Target, a HypC/HybG/HupF family hydrogenase formation chaperone from Gammaproteobacteria: MCLAIPVKIERIEDDSTAIADIGGLLKAINISLVADVKAGDYVILHVGFALKKLDEEEAQKTLAMISDIDLHNARTEAAAGI

Starting antibody Fv, with heavy (H:) and light (L:) chains each numbered sequentially: VH: QVQLQESGPGLVKPSETLSLTCTVSGGSVSSSNDRWGWIRQPPGKGLEWIGSISGSEVTNYNPSLKSRVTISVDTSKNQFSLKMNSMTAADTAVYYCARHLEYPSSEGDFREKDALGYWGQGTLVTVSS VL: QSALTQPPSVSGAPGQRVAISCTGSSANIGALGPIHWYQQLPRTAPKLLIYGGSKRPSGVPDRFSGSQSGTSASLVITGLQPEDEADYFCQSFDFLLYASVFGTGTKVTVL

Predicted structure:
């Protein structure tokens, strides 16, 4: 099951690519759909794409609702290239 | 070999702001694969993580301290710093700066690299009127 | 909030084996990363002893070993020596909170 979860941006590679921290796994994601993504931002990640920036308060509220299982599934999906 | 040294005031009045610096030698504070941390230890008590800053200047903070903590980097002096507002007697502690094990430069699993491999000697900060 | 629980103290005679447990709370069991261990000699900074559950940094004697199963970890000291008398802390990172968590600490006493 593909999850839409908040992830924190570790580094920007170019206009379309950032390295995100997905539960301790650093993985390249596509940021072309979202303007002005910077290192340290939170984004909603779905199917390898950032869909939306979140401010820190929004991200924390969303993360508080995410289960340990959801985080593991997101990491597994990212490692598999999905 | 990388060495870390804390500096700053040993005495802070209640409600004032603590400002500490950590001077890095034998390495660069701005290295992209590094993350730098602040940890404190009240006398006779355990360790409490305050926060960290990465080479990309990404910060993470202890949720219980987050509203009053700022960590930053000064590359010209090869230092990183801690600012903590609204100090109280409960904040009396030895404050340590530290360096994490090296992070991956691109993709990879870095969960083991969150360990704190190098520590400063610590500096006692007393909050007293 | 997240916590790692350790026994407050353990003791042993020189040459003996002691073990220190480190247990995550039920609230964050699946979110915790690998357990790391630190030795803190009196009036000194902590020193990394074990990382990634079981790995020893260069310079750490092999009488120190770590193991981890799920959110429970153990540090074992074999051949206990007087210089091993110190405080020992476990530590992990909580990947939901993006926050590091230290254990409550264990004093090892050499009899």
């Amino acid at each position: 099951m593909c999850l839409a979860i908040p992830v924190k941006i570790e580094r920007i590679e170019d206009d379309s690519t950032a390295i995100a921290d997905i539960g301790g796994l650093l993985k390249a994601i596509n940021i072309s759909l979202v303007a002005d993504v910077k290192a340290g931002d939170y984004v909603i990640l779905h199917v390898g794409f950032a869909l939306k920036k979140l401010d820190e308060e929004e991200a924390q509220k969303t993360l508080a609702m995410i289960s340990d299982i959801d985080l593991h599934n997101a990491r597994t999906e990212a490692a598999a290239g999905i | 070999q990388v060495q870390l040294q804390e500096s700053g005031p040993g005495l802070v009045k209640p409600s004032e702001t603590l400002s500490l610096t950590c001077t890095v030698s034998g390495g660069s504070v701005s290295s992209s694969n590094d993350r730098w941390g602040w940890i404190r230890q009240p006398p006779g008590k355990g360790l409490e993580w305050i926060g960290s800053i990465s080479g990309s200047e990404v910060t993470n903070y202890n949720p219980s301290l987050k509203s009053r903590v700022t960590i930053s980097v000064d590359t010209s002096k090869n230092q990183f710093s801690l600012k903590m507002n609204s100090m109280t007697a409960a904040d009396t502690a030895v404050y340590y700066c530290a360096r994490h094990l090296e992070y991956p430069s691109s993709e990879g699993d870095f969960r083991e690299k969150d360990a704190l491999g190098y520590w400063g000697q610590g500096t006692l900060v007393t909050v007293s009127s | 909030q997240s916590a790692l629980t350790q026994p407050p103290s353990v003791s042993g005679a020189p040459g003996q084996r002691v073990a220190i447990s480190c247990t995550g709370s039920s609230a964050n069991i699946g979110a915790l990363g690998p357990i790391h261990w630190y030795q803190q000699l009196p009036r000194t900074a902590p020193k990394l002893l074990i990382y990634g559950g079981s790995k020893r940094p260069s310079g750490v004697p092999d009488r120190f070993s770590g193991s981890q199963s799920g959110t429970s970890a153990s540090l074992v000291i074999t051949g206990l020596q007087p210089e091993d008398e110190a405080d020992y802390f476990c530590q992990s990172f909580d990947f939901l909170l993006y926050a590091s968590v230290f254990g409550t600490g264990t004093k090892v006493t050499v009899l």

All structures and binding effects described here were predicted by computation, and none was measured.

## Design 1

H:Arg35Leu with H:Pro104Lys sharply decreased predicted affinity relative to the starting design. H:Arg35, in CDR-H1, had lain at the edge of target Glu10, and H:Pro104, in CDR-H3, had rested against Leu26. The variant could not be placed reliably on the target. Removing a positive charge near Glu10 or freeing a proline-constrained loop may have been responsible.

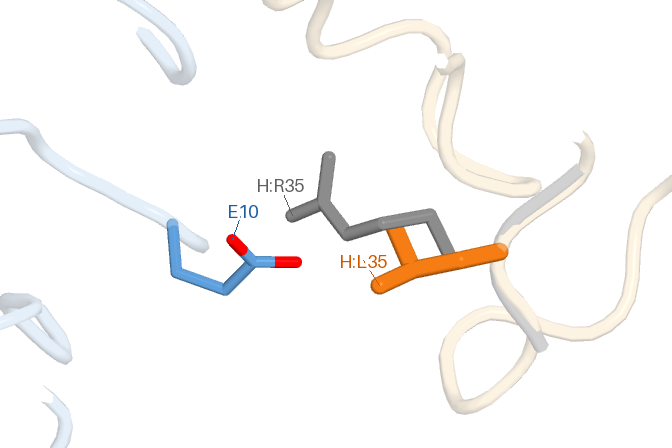
H:Arg35Leu near target Glu10, overlaid on the earlier pose, with the old side chain gray, the new one orange and target residues blue. In every panel, a dashed line is a polar contact in that particular model; the description keeps to bonds found in a majority of the models.

## Design 2

H:Ser56Ile and H:Ser105Tyr together were predicted to weaken binding greatly. H:Ser56, in CDR-H2, had grazed target Glu10, Arg11 and Ala39, while H:Ser105 had formed a backbone hydrogen bond with Arg11. No dependable complex emerged, so the result could not be traced to either of the larger side chains.

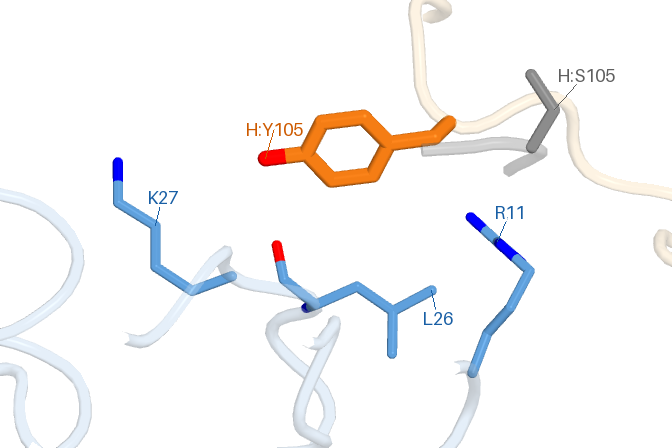
H:Ser105Tyr with target Arg11, Leu26 and Lys27, overlaid on the earlier pose.

## Design 3

With H:Ser56Pro and L:Tyr98Arg, the antibody was far less likely to bind, by the model. L:Tyr98, in CDR-L3, had lain against target Lys8 and hydrogen-bonded to the backbone of Asp21. The variant's position was uncertain. Arginine would have put a positive charge beside Lys8, and proline could have distorted CDR-H2.

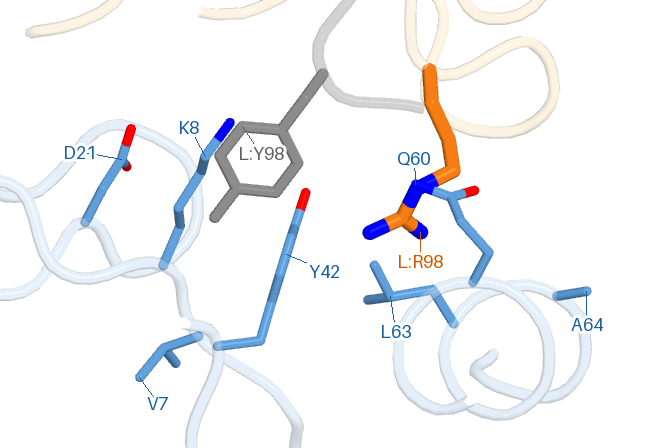
L:Tyr98Arg among target Lys8, Asp21, Tyr42 and Leu63, overlaid on the earlier pose.

## Design 4

Predicted affinity fell steeply with H:Val58Lys and H:Asn60Tyr, both in CDR-H2. H:Val58 had nestled among target Lys8, Glu10, Ala39 and Gly40, and H:Asn60 had hydrogen-bonded to Lys8. The model found no convincing arrangement for the variant, possibly because the longer side chains crowded a site suited to compact ones.

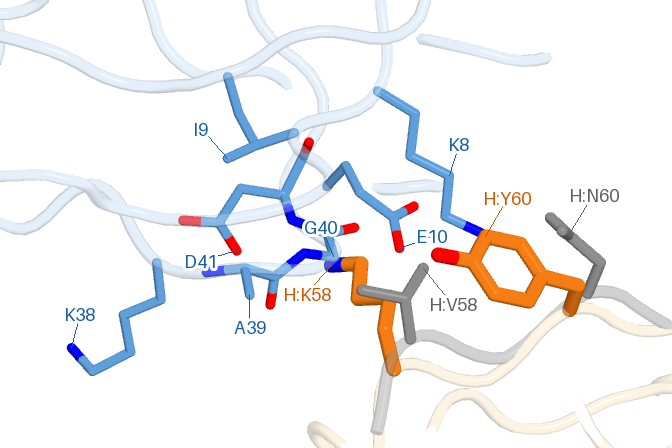
H:Val58Lys and H:Asn60Tyr near target Lys8, Glu10, Ala39 and Gly40, overlaid on the earlier pose.

## Design 5

H:Ser32Arg with H:Ser106Asp greatly increased predicted affinity, and this variant became the working design. In CDR-H1, H:Ser32 had made no lasting contact. The arginine reached a target strand, forming a salt bridge with Glu13 and a hydrogen bond to the Ile12 backbone, although it also approached the like-charged Arg11. H:Ser106 had skimmed Arg11, Ile19 and Leu26, whereas the aspartate made no persistent contact.

The antibody also shifted on the target. H:Asn33 gained a hydrogen bond to Arg11, and H:Glu102 formed a salt bridge with Arg11 and packed against Leu26. H:Val58 lost Glu10, H:Ser105 lost Arg11 and H:Phe110 left Leu26. The new polar network plausibly explained the gain, though neither mutation was tested alone.

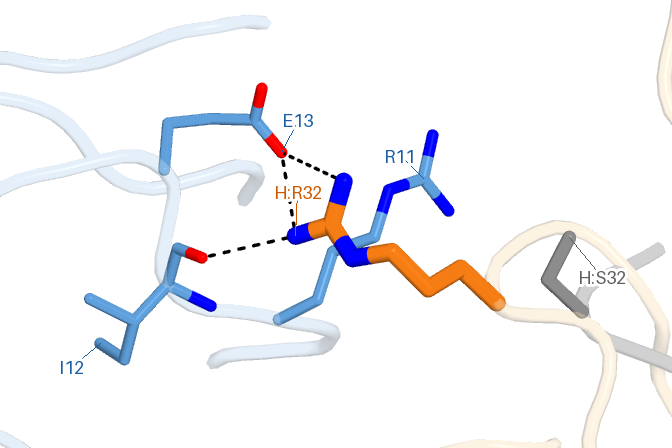
H:Ser32Arg beside target Arg11, Ile12 and Glu13.

## Design 6

The modelled interaction got weaker than in the working design with H:Arg32Asn and H:Glu102Asp. H:Asn32 touched target Arg11 and made a backbone hydrogen bond with it, but the links to Ile12 and Glu13 were gone. H:Asp102 kept its charge yet lost both the Arg11 salt bridge and the Leu26 packing, which suggested that reach mattered at both positions.

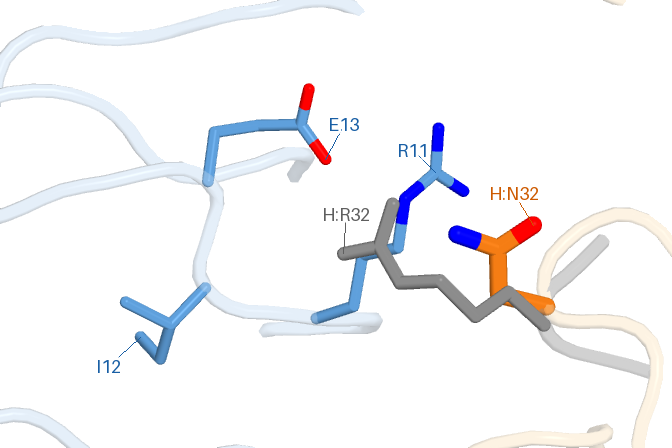
H:Arg32Asn beside target Arg11, Ile12 and Glu13.

## Design 7

H:Ser105Tyr with L:Ser54Asn was predicted to strengthen binding, and both were carried into the working design. H:Ser105 had been without a stable partner since the shift, and the tyrosine now covered the hydrophobic side chain of target Leu25. L:54, in CDR-L2, stayed out of contact before and after. H:Gly108 gained a backbone hydrogen bond with Lys27, and L:Tyr98 gained packing against Gly23.

The tyrosine was the likelier contributor. Its different fate in Design 2 could have reflected the earlier pose or the accompanying H:Ser56Ile.

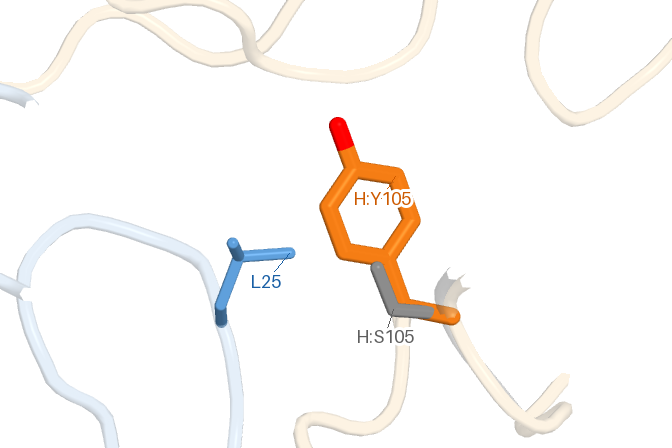
H:Ser105Tyr beside target Leu25.

## Design 8

H:Glu102Trp and L:Leu32His produced a large drop in predicted affinity, leaving no trustworthy pose. H:Glu102 had paired with target Arg11 and touched Leu26, while L:Leu32, in CDR-L1, had leaned on the helical residue His72. Tryptophan could not supply the salt bridge, and histidine offered a more polar surface to the helix. Either could have contributed.

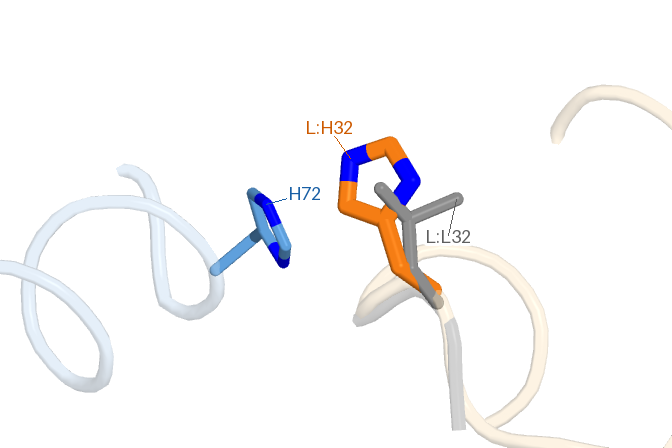
L:Leu32His near target His72, overlaid on the earlier pose.

## Design 9

Predicted affinity decreased with H:Arg32Ser and L:Ala31Leu. The restored serine only brushed target Arg11 and gave up Ile12 and Glu13. In CDR-L1, L:Ala31 had lightly touched Leu71, His72 and Arg75, and the leucine packed against Leu71 and made a backbone hydrogen bond with Arg75. However, L:Phe95 lost Arg75, and L:Leu96 lost Ser67 and Leu71, so the added bulk appeared to displace existing contacts.

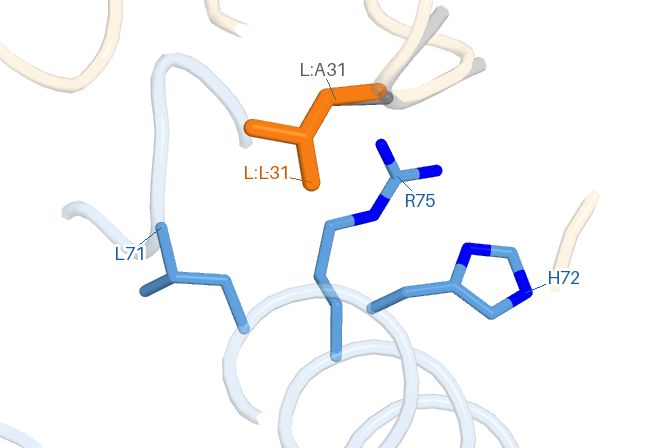
L:Ala31Leu with target Leu71, His72 and Arg75.

## Design 10

The model rated a variant carrying H:Ser54Pro and H:Phe110His much less likely to bind and gave it no settled position. H:Phe110, in CDR-H3, had bridged target Leu25 and Lys27 on a strand and Arg75 and Ala79 on a helix. A smaller, polar ring probably suited these aliphatic surfaces less well. H:Ser54 had only skirted Glu10, but proline may have strained CDR-H2.

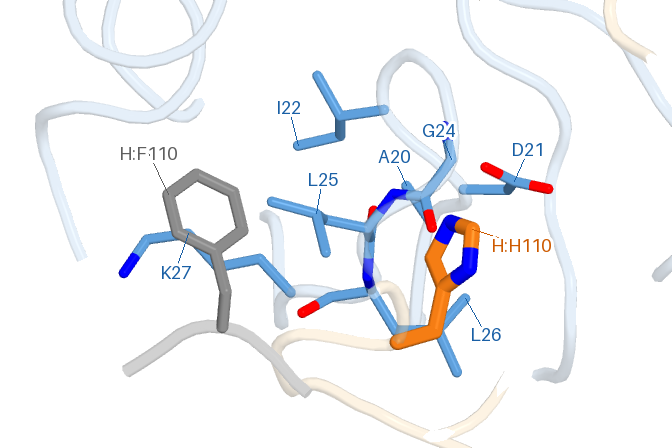
H:Phe110His near target Gly24, Leu25, Leu26 and Lys27, overlaid on the earlier pose.

## Design 11

H:Glu107Asp combined with L:Ala31Phe lowered predicted affinity. The shorter acid in CDR-H3 lost the glutamate's hydrogen bond to target His72. L:Phe31 spread across Gly23, Leu71, Ala74 and Arg75, and contacts appeared elsewhere, including a hydrogen bond from L:Ser26 to Asp68. Meanwhile, H:Phe110 lost Arg75 and L:Leu32 lost His72. As in Design 9, a larger residue at L:31 seemed to gain its hold on the helix at its neighbors' expense.

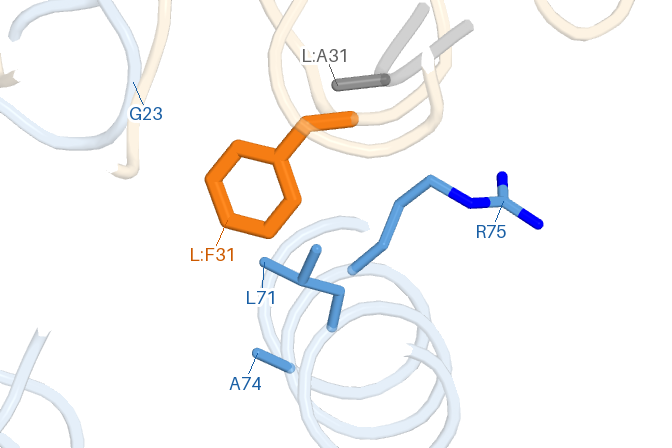
L:Ala31Phe with target Gly23, Leu71, Ala74 and Arg75.

## Design 12

H:Phe110Ser and L:Leu96Phe made the modelled interaction much weaker, and its geometry was unreliable. Serine was too small to span target Leu25, Lys27, Arg75 and Ala79 as the phenylalanine had. In CDR-L3, L:Leu96 had fitted against Ser67 and Leu71, where a rigid ring may have been harder to accommodate.

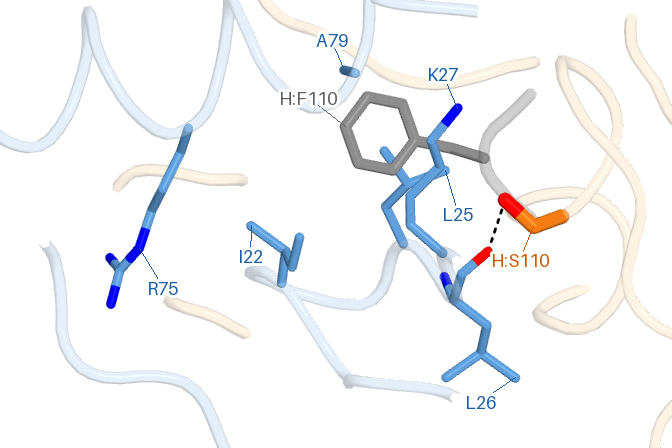
H:Phe110Ser among target Leu25, Lys27, Arg75 and Ala79.

## Design 13

With H:Arg35His and L:Tyr98Ala, predicted affinity fell far below that of the working design. H:Arg35 had by then formed a salt bridge with target Glu10, which a shorter, mostly neutral histidine was unlikely to keep. L:Tyr98 had packed against Lys8, Asp21, Gly23 and Leu63 and hydrogen-bonded to the backbones of Asp21 and Gly23. Alanine lacked both its ring and its hydroxyl, and no credible complex was obtained.

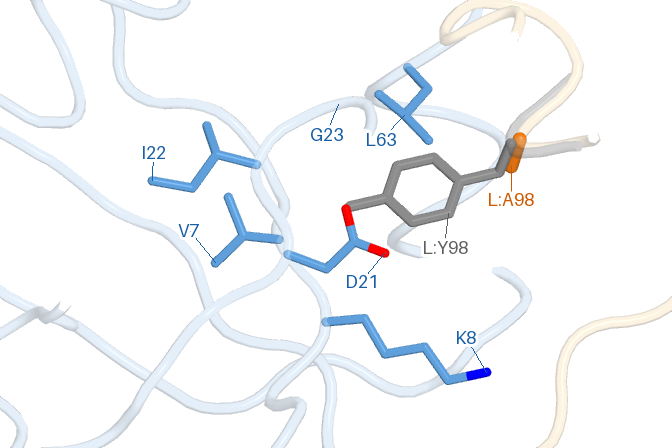
L:Tyr98Ala among target Lys8, Asp21, Gly23 and Leu63, overlaid on the earlier pose.

## Design 14

H:Asp109Tyr with H:Phe110Ile was predicted to weaken binding substantially. H:Asp109 had been at the fringe of target Leu26 and Lys27, and the tyrosine instead met Ala79. H:Ile110 touched only Leu26, abandoning the phenylalanine's partners. The antibody moved, and although H:Tyr103 gained Leu26, H:Arg32 lost its bond to Ile12 and H:Glu102 lost Arg11 and Leu26. Hydrophobicity alone at H:110 did not appear sufficient to hold the pose.

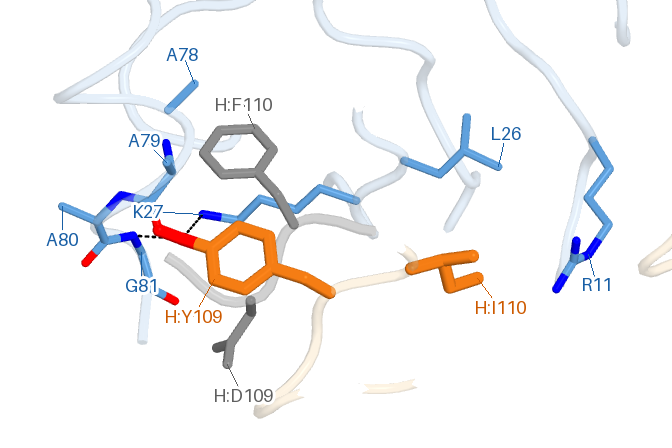
H:Phe110Ile and H:Asp109Tyr near target Leu26, Lys27 and Ala79, with the earlier antibody overlaid on the new pose.

## Design 15

H:Gly108Trp and L:Tyr98Leu left the antibody far less likely to bind, by the model, with no well-defined placement. H:Gly108 had made a backbone hydrogen bond with target Lys27, and tryptophan may have crowded that approach or restricted the loop. Leucine kept L:98 hydrophobic but lacked the tyrosine's reach and hydroxyl, which probably supported the contacts at Asp21 and Gly23.

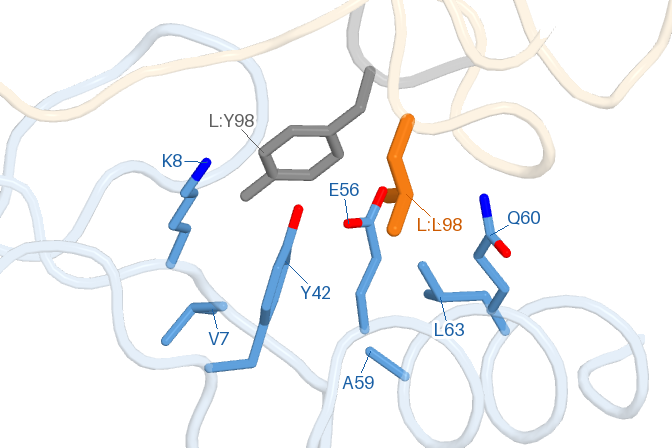
L:Tyr98Leu near target Lys8, Tyr42, Gln60 and Leu63.

## Design 16

Predicted affinity declined with H:Glu112Leu and L:Phe93Lys. H:112, in CDR-H3, lay against target Leu25 as either residue. In CDR-L3, L:Phe93 had covered the loop at Gly23 and Gly24, whereas the lysine kept Gly24 and formed a salt bridge with Asp21. L:Leu96 traded Ser67 for Leu63 and L:Tyr98 gained Tyr42, but H:Glu102 lost Leu26 and H:Lys113 lost Gly24. The new charge pair apparently did not offset the lost packing.

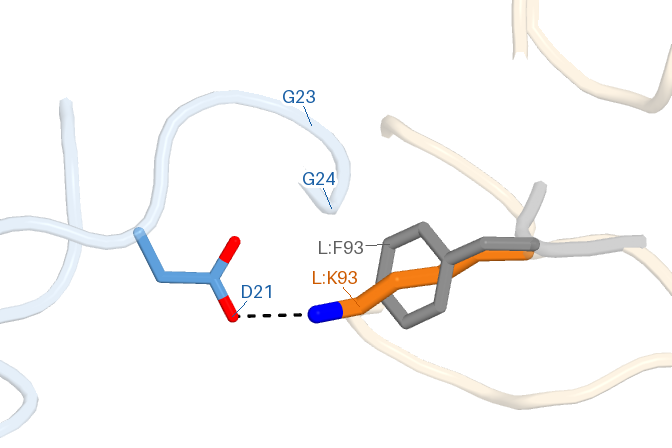
L:Phe93Lys with target Asp21, Gly23 and Gly24.

## Design 17

H:Glu102Gln with H:Phe110Trp decreased predicted affinity drastically, and the variant could not be positioned with confidence. Glutamine preserved the length of H:Glu102 but not the charge that paired with target Arg11. Tryptophan kept H:110 aromatic but may have been too large for the space between Leu25 and Arg75. The two effects could not be separated.

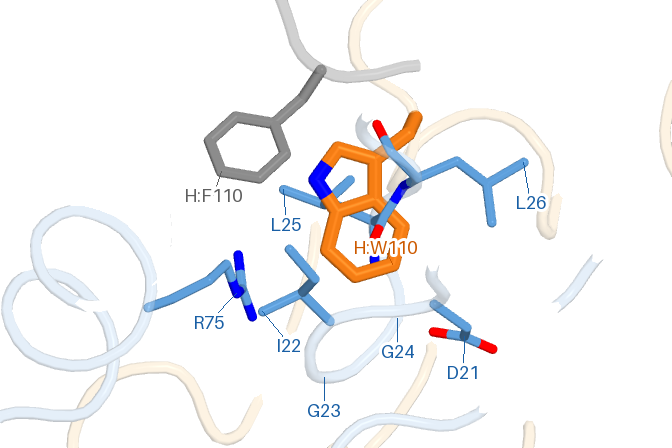
H:Phe110Trp near target Leu25, Leu26 and Arg75, overlaid on the earlier pose.

## The resulting antibody

Design 7 was the best overall, carrying H:Ser32Arg, H:Ser105Tyr, H:Ser106Asp and L:Ser54Asn. Its predicted affinity was far above that of the starting design, and its interface was modelled with moderate confidence.

Final sequence: VH: QVQLQESGPGLVKPSETLSLTCTVSGGSVSSRNDRWGWIRQPPGKGLEWIGSISGSEVTNYNPSLKSRVTISVDTSKNQFSLKMNSMTAADTAVYYCARHLEYPYDEGDFREKDALGYWGQGTLVTVSS VL: QSALTQPPSVSGAPGQRVAISCTGSSANIGALGPIHWYQQLPRTAPKLLIYGGNKRPSGVPDRFSGSQSGTSASLVITGLQPEDEADYFCQSFDFLLYASVFGTGTKVTVL

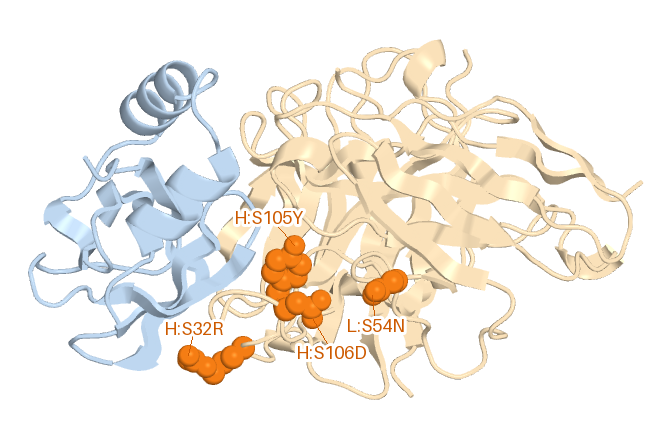
The whole final complex, with the target pale blue, the antibody pale orange and side chains that differ from the start as orange spheres.

## What the predictions favored

Along the target strand from Lys8 to Glu13, the predictions favored long, complementary charges: H:Arg35 for Glu10, H:Glu102 for Arg11 and H:Arg32 for Glu13. H:Asn33 added a hydrogen bond to Arg11, compact H:Val58 and H:Asn60 met Lys8, and framework H:Lys66 paired with Glu56 on a helix.

From target Asp21 to Lys27, they favored aromatic cover, with H:Tyr105 on Leu25, H:Phe110 between the strand and the helix, L:Phe93 over the glycines and L:Tyr98 combining packing with hydrogen bonds. H:Lys113 supplied a counter-charge for Asp21. On the helical surface, L:Phe95, L:Leu96 and L:Leu32 provided hydrophobic contact, and H:Glu107 was long enough to reach His72.

The predictions argued against shortening or neutralizing the salt-bridging residues, replacing H:Phe110 or L:Tyr98, enlarging L:Ala31 or H:Gly108, and placing proline or bulk in CDR-H2. Because mutations always came in pairs, these preferences were inferences, best supported where several replacements agreed, as at H:102, H:110 and L:98. Overall, the predictions favored extending side chains that had no stable partner toward nearby target residues while leaving established contacts intact.